# Designing a minibinder for a phage head-tail connector protein

The target is a phage gp6-like head-tail connector protein from Azospirillum.

Target sequence: MPFVTLDEAKAHLRVDGADEDADIALKLAAAEELVGQSLGRPVPWSDGAGLPVPVPASVKAAALLILADLYANREGVAAGLSLADNPTLERLLSFHRKVSVA

Starting binder sequence: SEAELAQIKADLKELMALIKPLMDATYNLENEKDPKAKMQEITDKFGALIIEFGSKPAGPKFVRIIIKYHNEAFDYYEKLMARLKAEGKVPNN

All structures and effects on binding described here were computed, and none has been tested experimentally.

1. Replacing Met39 with Lys and Ile51 with Leu, both in the binder's second helix, made predicted binding weaker. Leu51 kept contact with the target's Ala57 and Ala61 and also reached Lys60 and Leu64, but the binder's Ile50 lost touch with target Leu92. Lys39 lay against the target's Phe95, as methionine had, and a charge beside that greasy ring may have been costly. The starting design remained the parent, the basis for the next replacements.

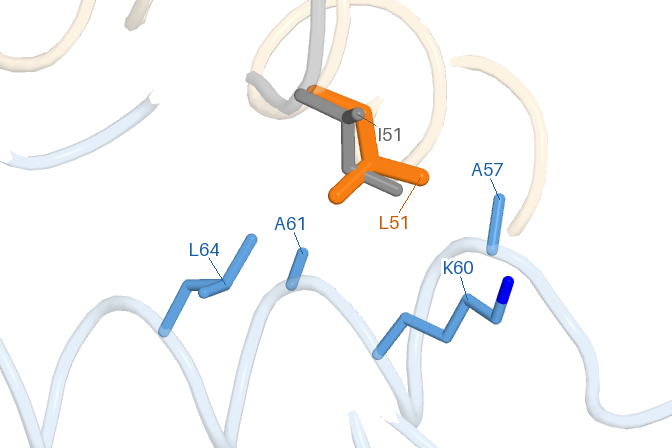
Ile51 to Leu near target Ala57, Lys60, Ala61 and Leu64, with the old side chain gray, the new one orange and target residues blue. These views use one predicted model apiece and draw its polar contacts as dashes; the text counts only contacts that most of the models share.

2. Phe74 to Asn and Glu78 to Gln, in the third helix, were expected to hurt greatly. In the parent, Phe74 rested against the target's Arg91 and Phe95, and Glu78 formed a salt bridge with Arg91. The new design could not be placed reliably on the target, so its contacts are unknown. Losing a large ring and a complementary charge together is a plausible cause.

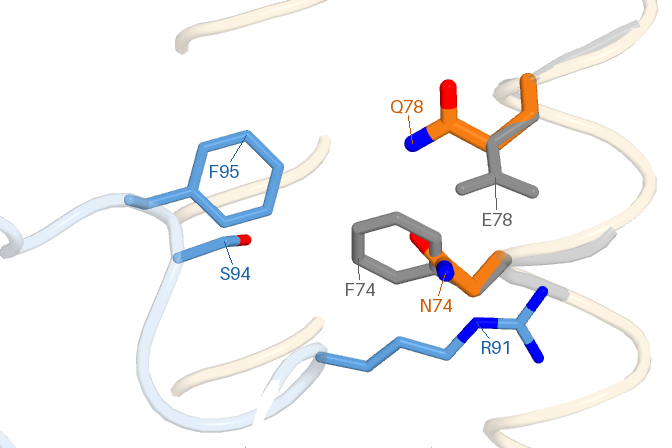
Phe74 to Asn and Glu78 to Gln, overlaid on the parent's pose beside target Arg91, Ser94 and Phe95.

3. With Ser55 to Thr in the second helix and Ile67 to Lys in the third, predicted binding was about the same. Thr55 still touched the target's Ala11, while a backbone hydrogen bond to target Arg14 shifted from binder position 55 to Gly54. Lys67 kept contact with the target's Thr88 and added Leu65, perhaps because its long carbon chain could stand in for isoleucine. Neither replacement was kept.

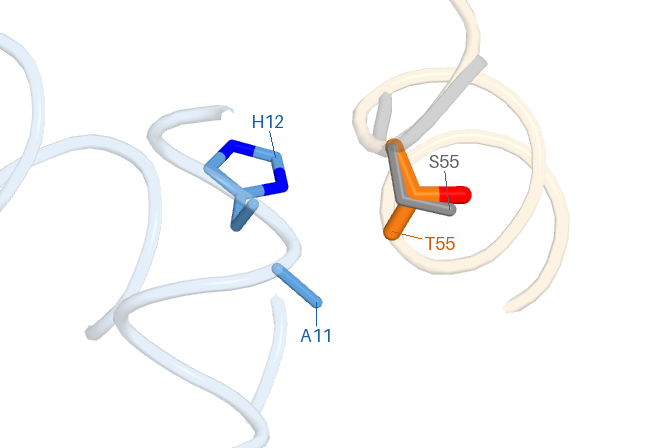
Ser55 to Thr, with target Ala11 and His12.

4. Predicted binding weakened with Ser55 to Asp and, in the adjoining loop, Pro57 to Trp. Asp55 stayed against the target's Ala11 and hydrogen-bonded to the backbone of His12, but the backbone bond to target Arg14 disappeared. Trp57 only grazed Arg14, as proline had. The bulky ring thus gained little, and removing proline may have loosened the loop.

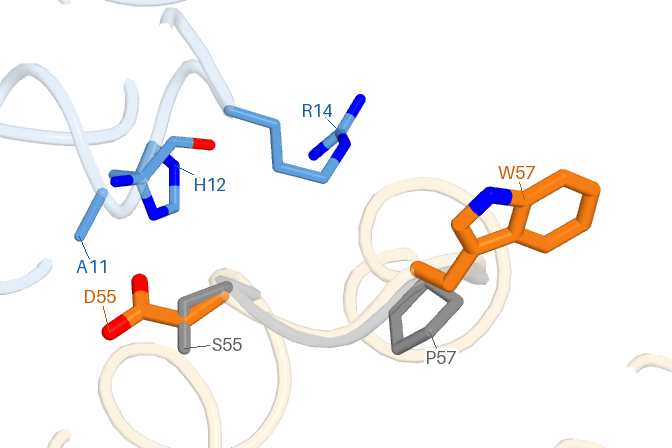
Ser55 to Asp and Pro57 to Trp, with target Ala11, His12 and Arg14.

5. Met39 to Ile and, in the third helix, Tyr77 to Ser left predicted binding much weaker. Both original side chains touched the target's Phe95. Ile39 still did, but Ser77 made no lasting contact, and the binder's Lys36 lost the ring too. Stripping away the cover around Phe95 probably did the damage.

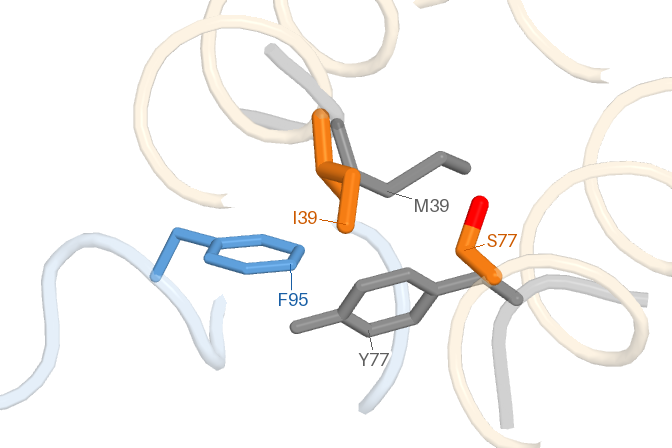
Met39 to Ile and Tyr77 to Ser around target Phe95.

6. Lys56 to Glu, in the loop, and Glu78 to Ala had little effect on predicted binding. Either residue at position 56 only brushed the target's Arg14. Ala78 gave up the salt bridge to target Arg91, and the binder's Asn71 went from hydrogen bonding with that arginine to simply resting against it. These polar links appeared dispensable here, pointing to Phe74 as the likelier loss in design 2. The parent stayed unchanged.

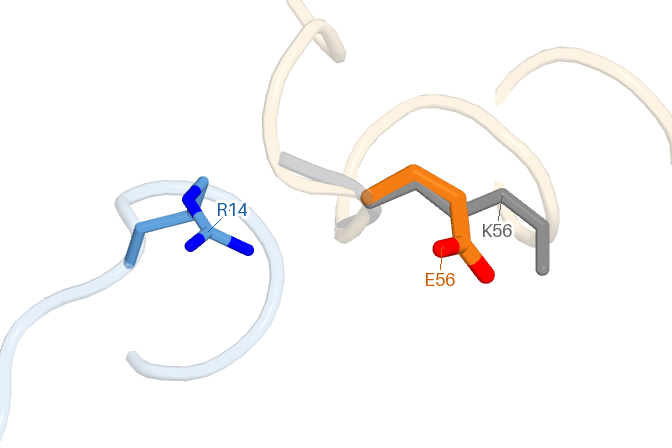
Lys56 to Glu near target Arg14.

7. Thr43 to Ile and Gly54 to Leu, both in the second helix, were expected to hurt badly. Ile43 met the target's Leu92 and Phe95 just as threonine had, and Leu54 pressed against target His12, which glycine had hardly reached. The binder's Asn71 lost its backbone bond to target Arg91 but gained a hydrogen bond to Thr88. These contacts do not explain so large a drop, though crowding is possible.

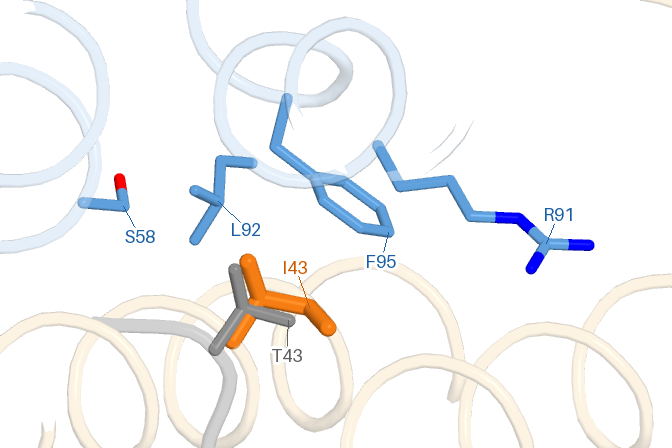
Thr43 to Ile, with target Ser58, Arg91, Leu92 and Phe95.

8. Predicted binding was stronger with Gln40 to Glu, in the second helix, and Phe74 to Tyr. Glu40 preserved contact with the target's Phe95 and His96. Tyr74 kept an aromatic ring against target Arg91 and Phe95, and its hydroxyl added a hydrogen bond to Ser94. That bond may explain the gain, although the replacements were not tried separately. The improvement came even though the binder's Glu78 lost its salt bridge and Asn71 its backbone bond, both to target Arg91. This design became the parent.

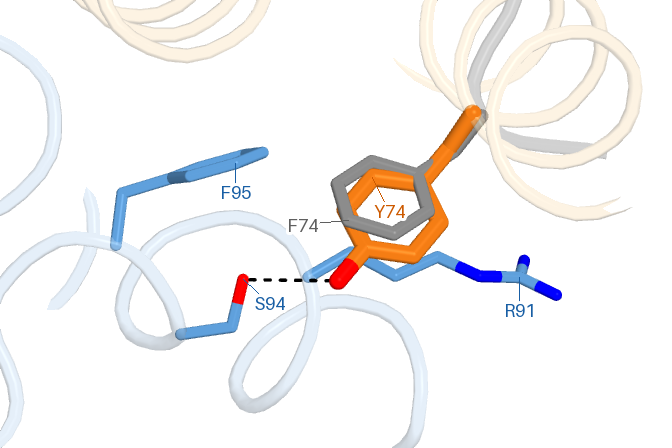
Phe74 to Tyr, with target Arg91, Ser94 and Phe95.

9. Ala48 to Trp, in the second helix, together with Tyr74 to Glu gave weaker predicted binding. Trp48 made fuller contact with the target's Ala57 than alanine had. Glu74 still touched target Arg91 but lost Phe95 and Ser94. The links to Arg91 that had vanished in design 8 returned, yet apparently could not make up for the missing ring.

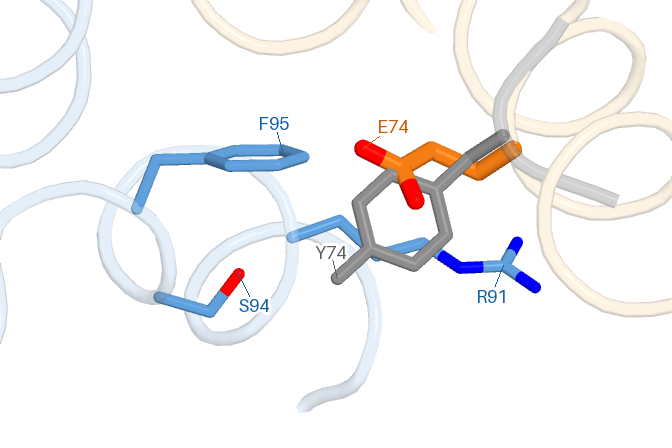
Tyr74 to Glu, with target Arg91, Ser94 and Phe95.

10. Shortening two side chains, Glu40 to Asp and Ile67 to Ser, was expected to hurt. Asp40 touched the target's Phe95 but no longer His96. Nearby, the binder's Asp44 swapped its hydrogen bonds to target Ser58 and His96 for bonds to the backbone of Ala57 and Ser58. Ser67 stayed against target Thr88 with less nonpolar surface to offer. Either the rearrangement or the thinner packing could account for the result.

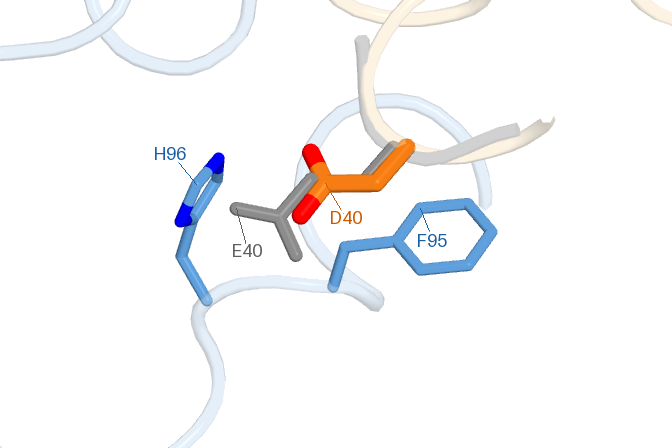
Glu40 to Asp, with target Phe95 and His96.

11. A large drop in predicted binding followed Met39 to Arg and, in the third helix, Asn71 to Ile. Ile71 remained against the target's Arg91 but could not form asparagine's side-chain hydrogen bond. Arg39 touched target Phe95, while the binder's Lys36 lost that contact. Since design 6 had tolerated losing the Asn71 bonds to Arg91, the missing hydrogen bond seems an incomplete explanation, and replacing methionine may have contributed.

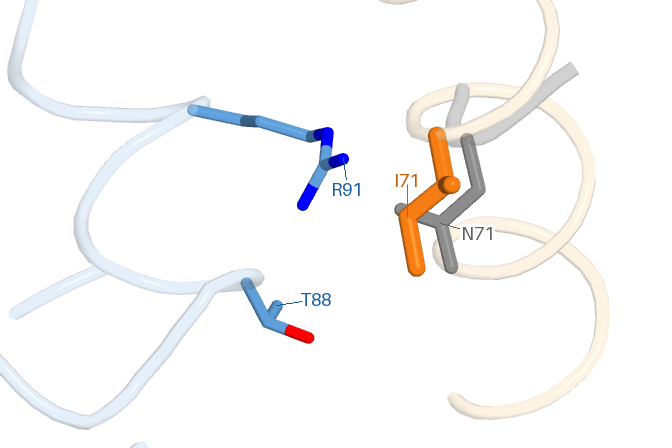
Asn71 to Ile, with target Thr88 and Arg91.

12. Ser55 to Thr, this time with His70 to Phe in the third helix, strengthened predicted binding. Phe70 retained histidine's contacts with the target's Arg91 and Leu92 and extended to Thr88, while the binder's Asn71 gained hydrogen bonds to Thr88 and, through the backbone, Arg91. Thr55 again kept target Ala11 and lost the bond to Arg14. As Thr55 had been part of the neutral design 3, a more hydrophobic ring beside target Leu92 is the likelier source of the gain. Both replacements went into the new parent.

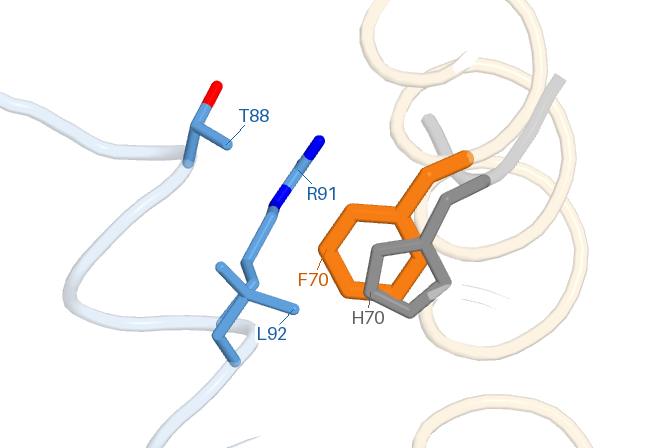
His70 to Phe, with target Thr88, Arg91 and Leu92.

13. Predicted binding was weaker after Phe70 to Leu and Tyr77 to Asp. Leu70 held on to the target's Leu92 but no longer reached Thr88 or Arg91, and Asp77 fell away from Phe95. The binder's Thr43 also lost Phe95, and Tyr74 hydrogen-bonded to the backbone of target Arg91 instead of Ser94. The smaller side chains probably left this patch underfilled.

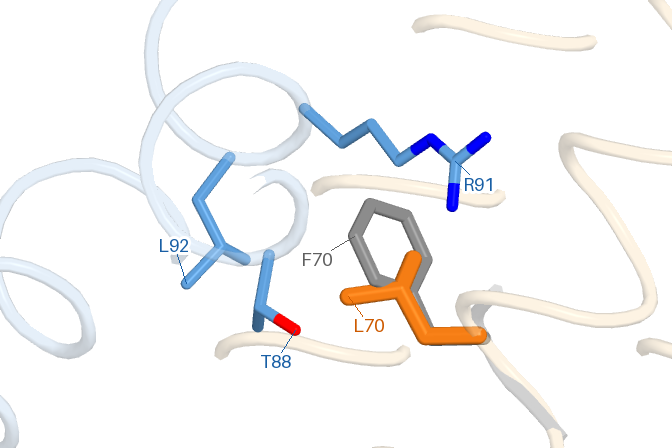
Phe70 to Leu, with target Thr88, Arg91 and Leu92.

14. Leu18 to Lys, in the first helix, and Lys36 to Thr, in the second, left predicted binding essentially unchanged. Position 18 had no persistent target contact with either side chain. Thr36 touched the target's Phe95 as lysine had, suggesting that this contact needed neither length nor charge. The parent was retained.

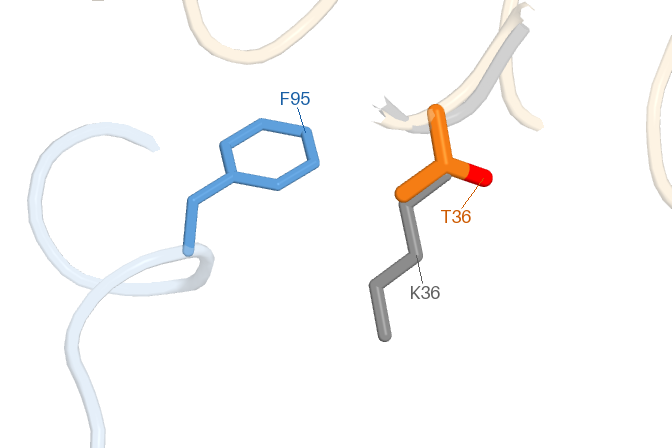
Lys36 to Thr beside target Phe95.

15. Lys33 to Asp, in a loop, and Glu40 to Gly were expected neither to help nor to hurt. Position 33 stayed clear of the interface. Gly40 lost the target's His96 and only skimmed Phe95, so glutamate's packing seemed to matter little. That favors Tyr74 as the useful replacement in design 8, and suggests that lost packing at position 40 did not alone explain design 10. Neither replacement was carried forward.

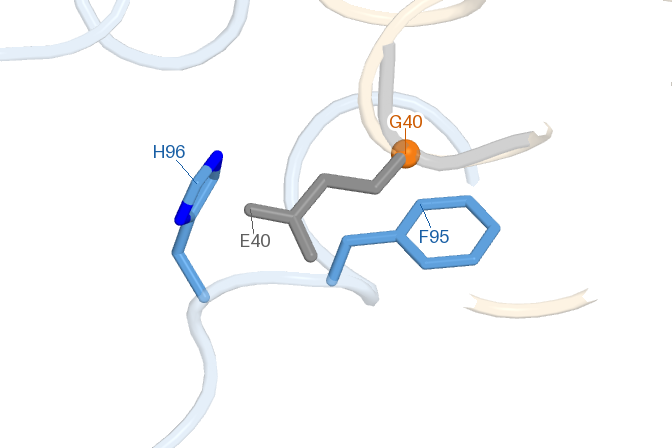
Glu40 to Gly, with target Phe95 and His96.

16. Ile8 to Val, in the first helix, and Lys85 to Arg, in the third, made no real difference to predicted binding. Both were conservative replacements at positions with no sustained target contact before or after, and the parent stood.

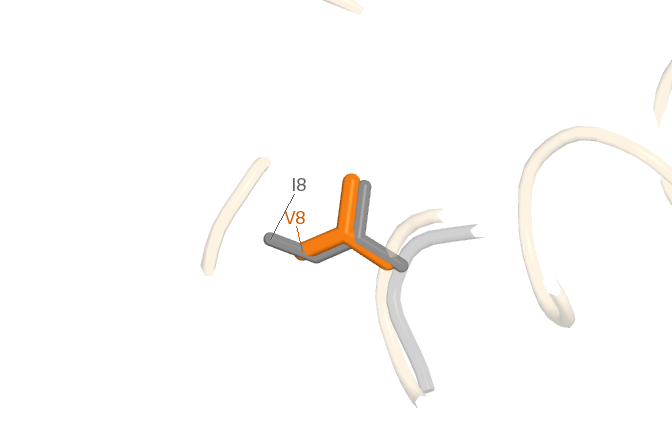
Ile8 to Val, with no target residue near enough to be drawn.

Design 12 was the best overall, with stronger predicted binding than the start and a confidently modeled interface. It carried Gln40 to Glu, Ser55 to Thr, His70 to Phe and Phe74 to Tyr.

Final binder sequence: SEAELAQIKADLKELMALIKPLMDATYNLENEKDPKAKMEEITDKFGALIIEFGTKPAGPKFVRIIIKYFNEAYDYYEKLMARLKAEGKVPNN

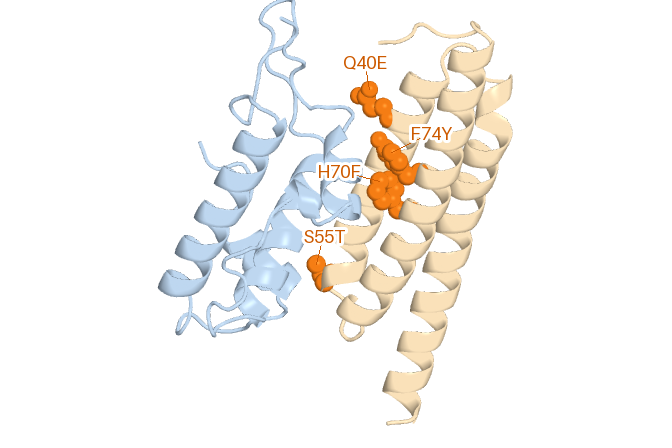
The final complex, with the target pale blue, the binder pale orange and side chains that differ from the start as orange spheres.

The predictions favored close packing by the binder's second and third helices around the target's Arg91, Leu92 and Phe95. Aromatic side chains suited this patch: Phe70 against target Thr88, Arg91 and Leu92, Tyr77 against Phe95, and Tyr74 against Arg91 and Phe95 with a hydrogen bond to Ser94. The binder's Met39 and Thr43 added to the cover on Phe95, while its nonpolar Ile50, Ile51 and Ile67 spread over the target's Ala57, Ala61, Leu64, Leu65 and Thr88.

Polar binder residues completed the modeled interface, with Asp44 hydrogen-bonded to target Ser58 and His96, Asn71 to Thr88 and Arg91, and Asp75 and Glu78 forming salt bridges with Arg91. Glu78 appeared optional, and binder positions 36 and 40 tolerated some much smaller residues.

The predictions argued against small or charged replacements for the rings at binder positions 74 and 77, and against leucine at 70. Designs that replaced Met39 or Asn71, or added bulk at 43, 48, 54 or 57, also had weaker predicted binding. Because every replacement came paired with another, these preferences remain inferences about the individual positions.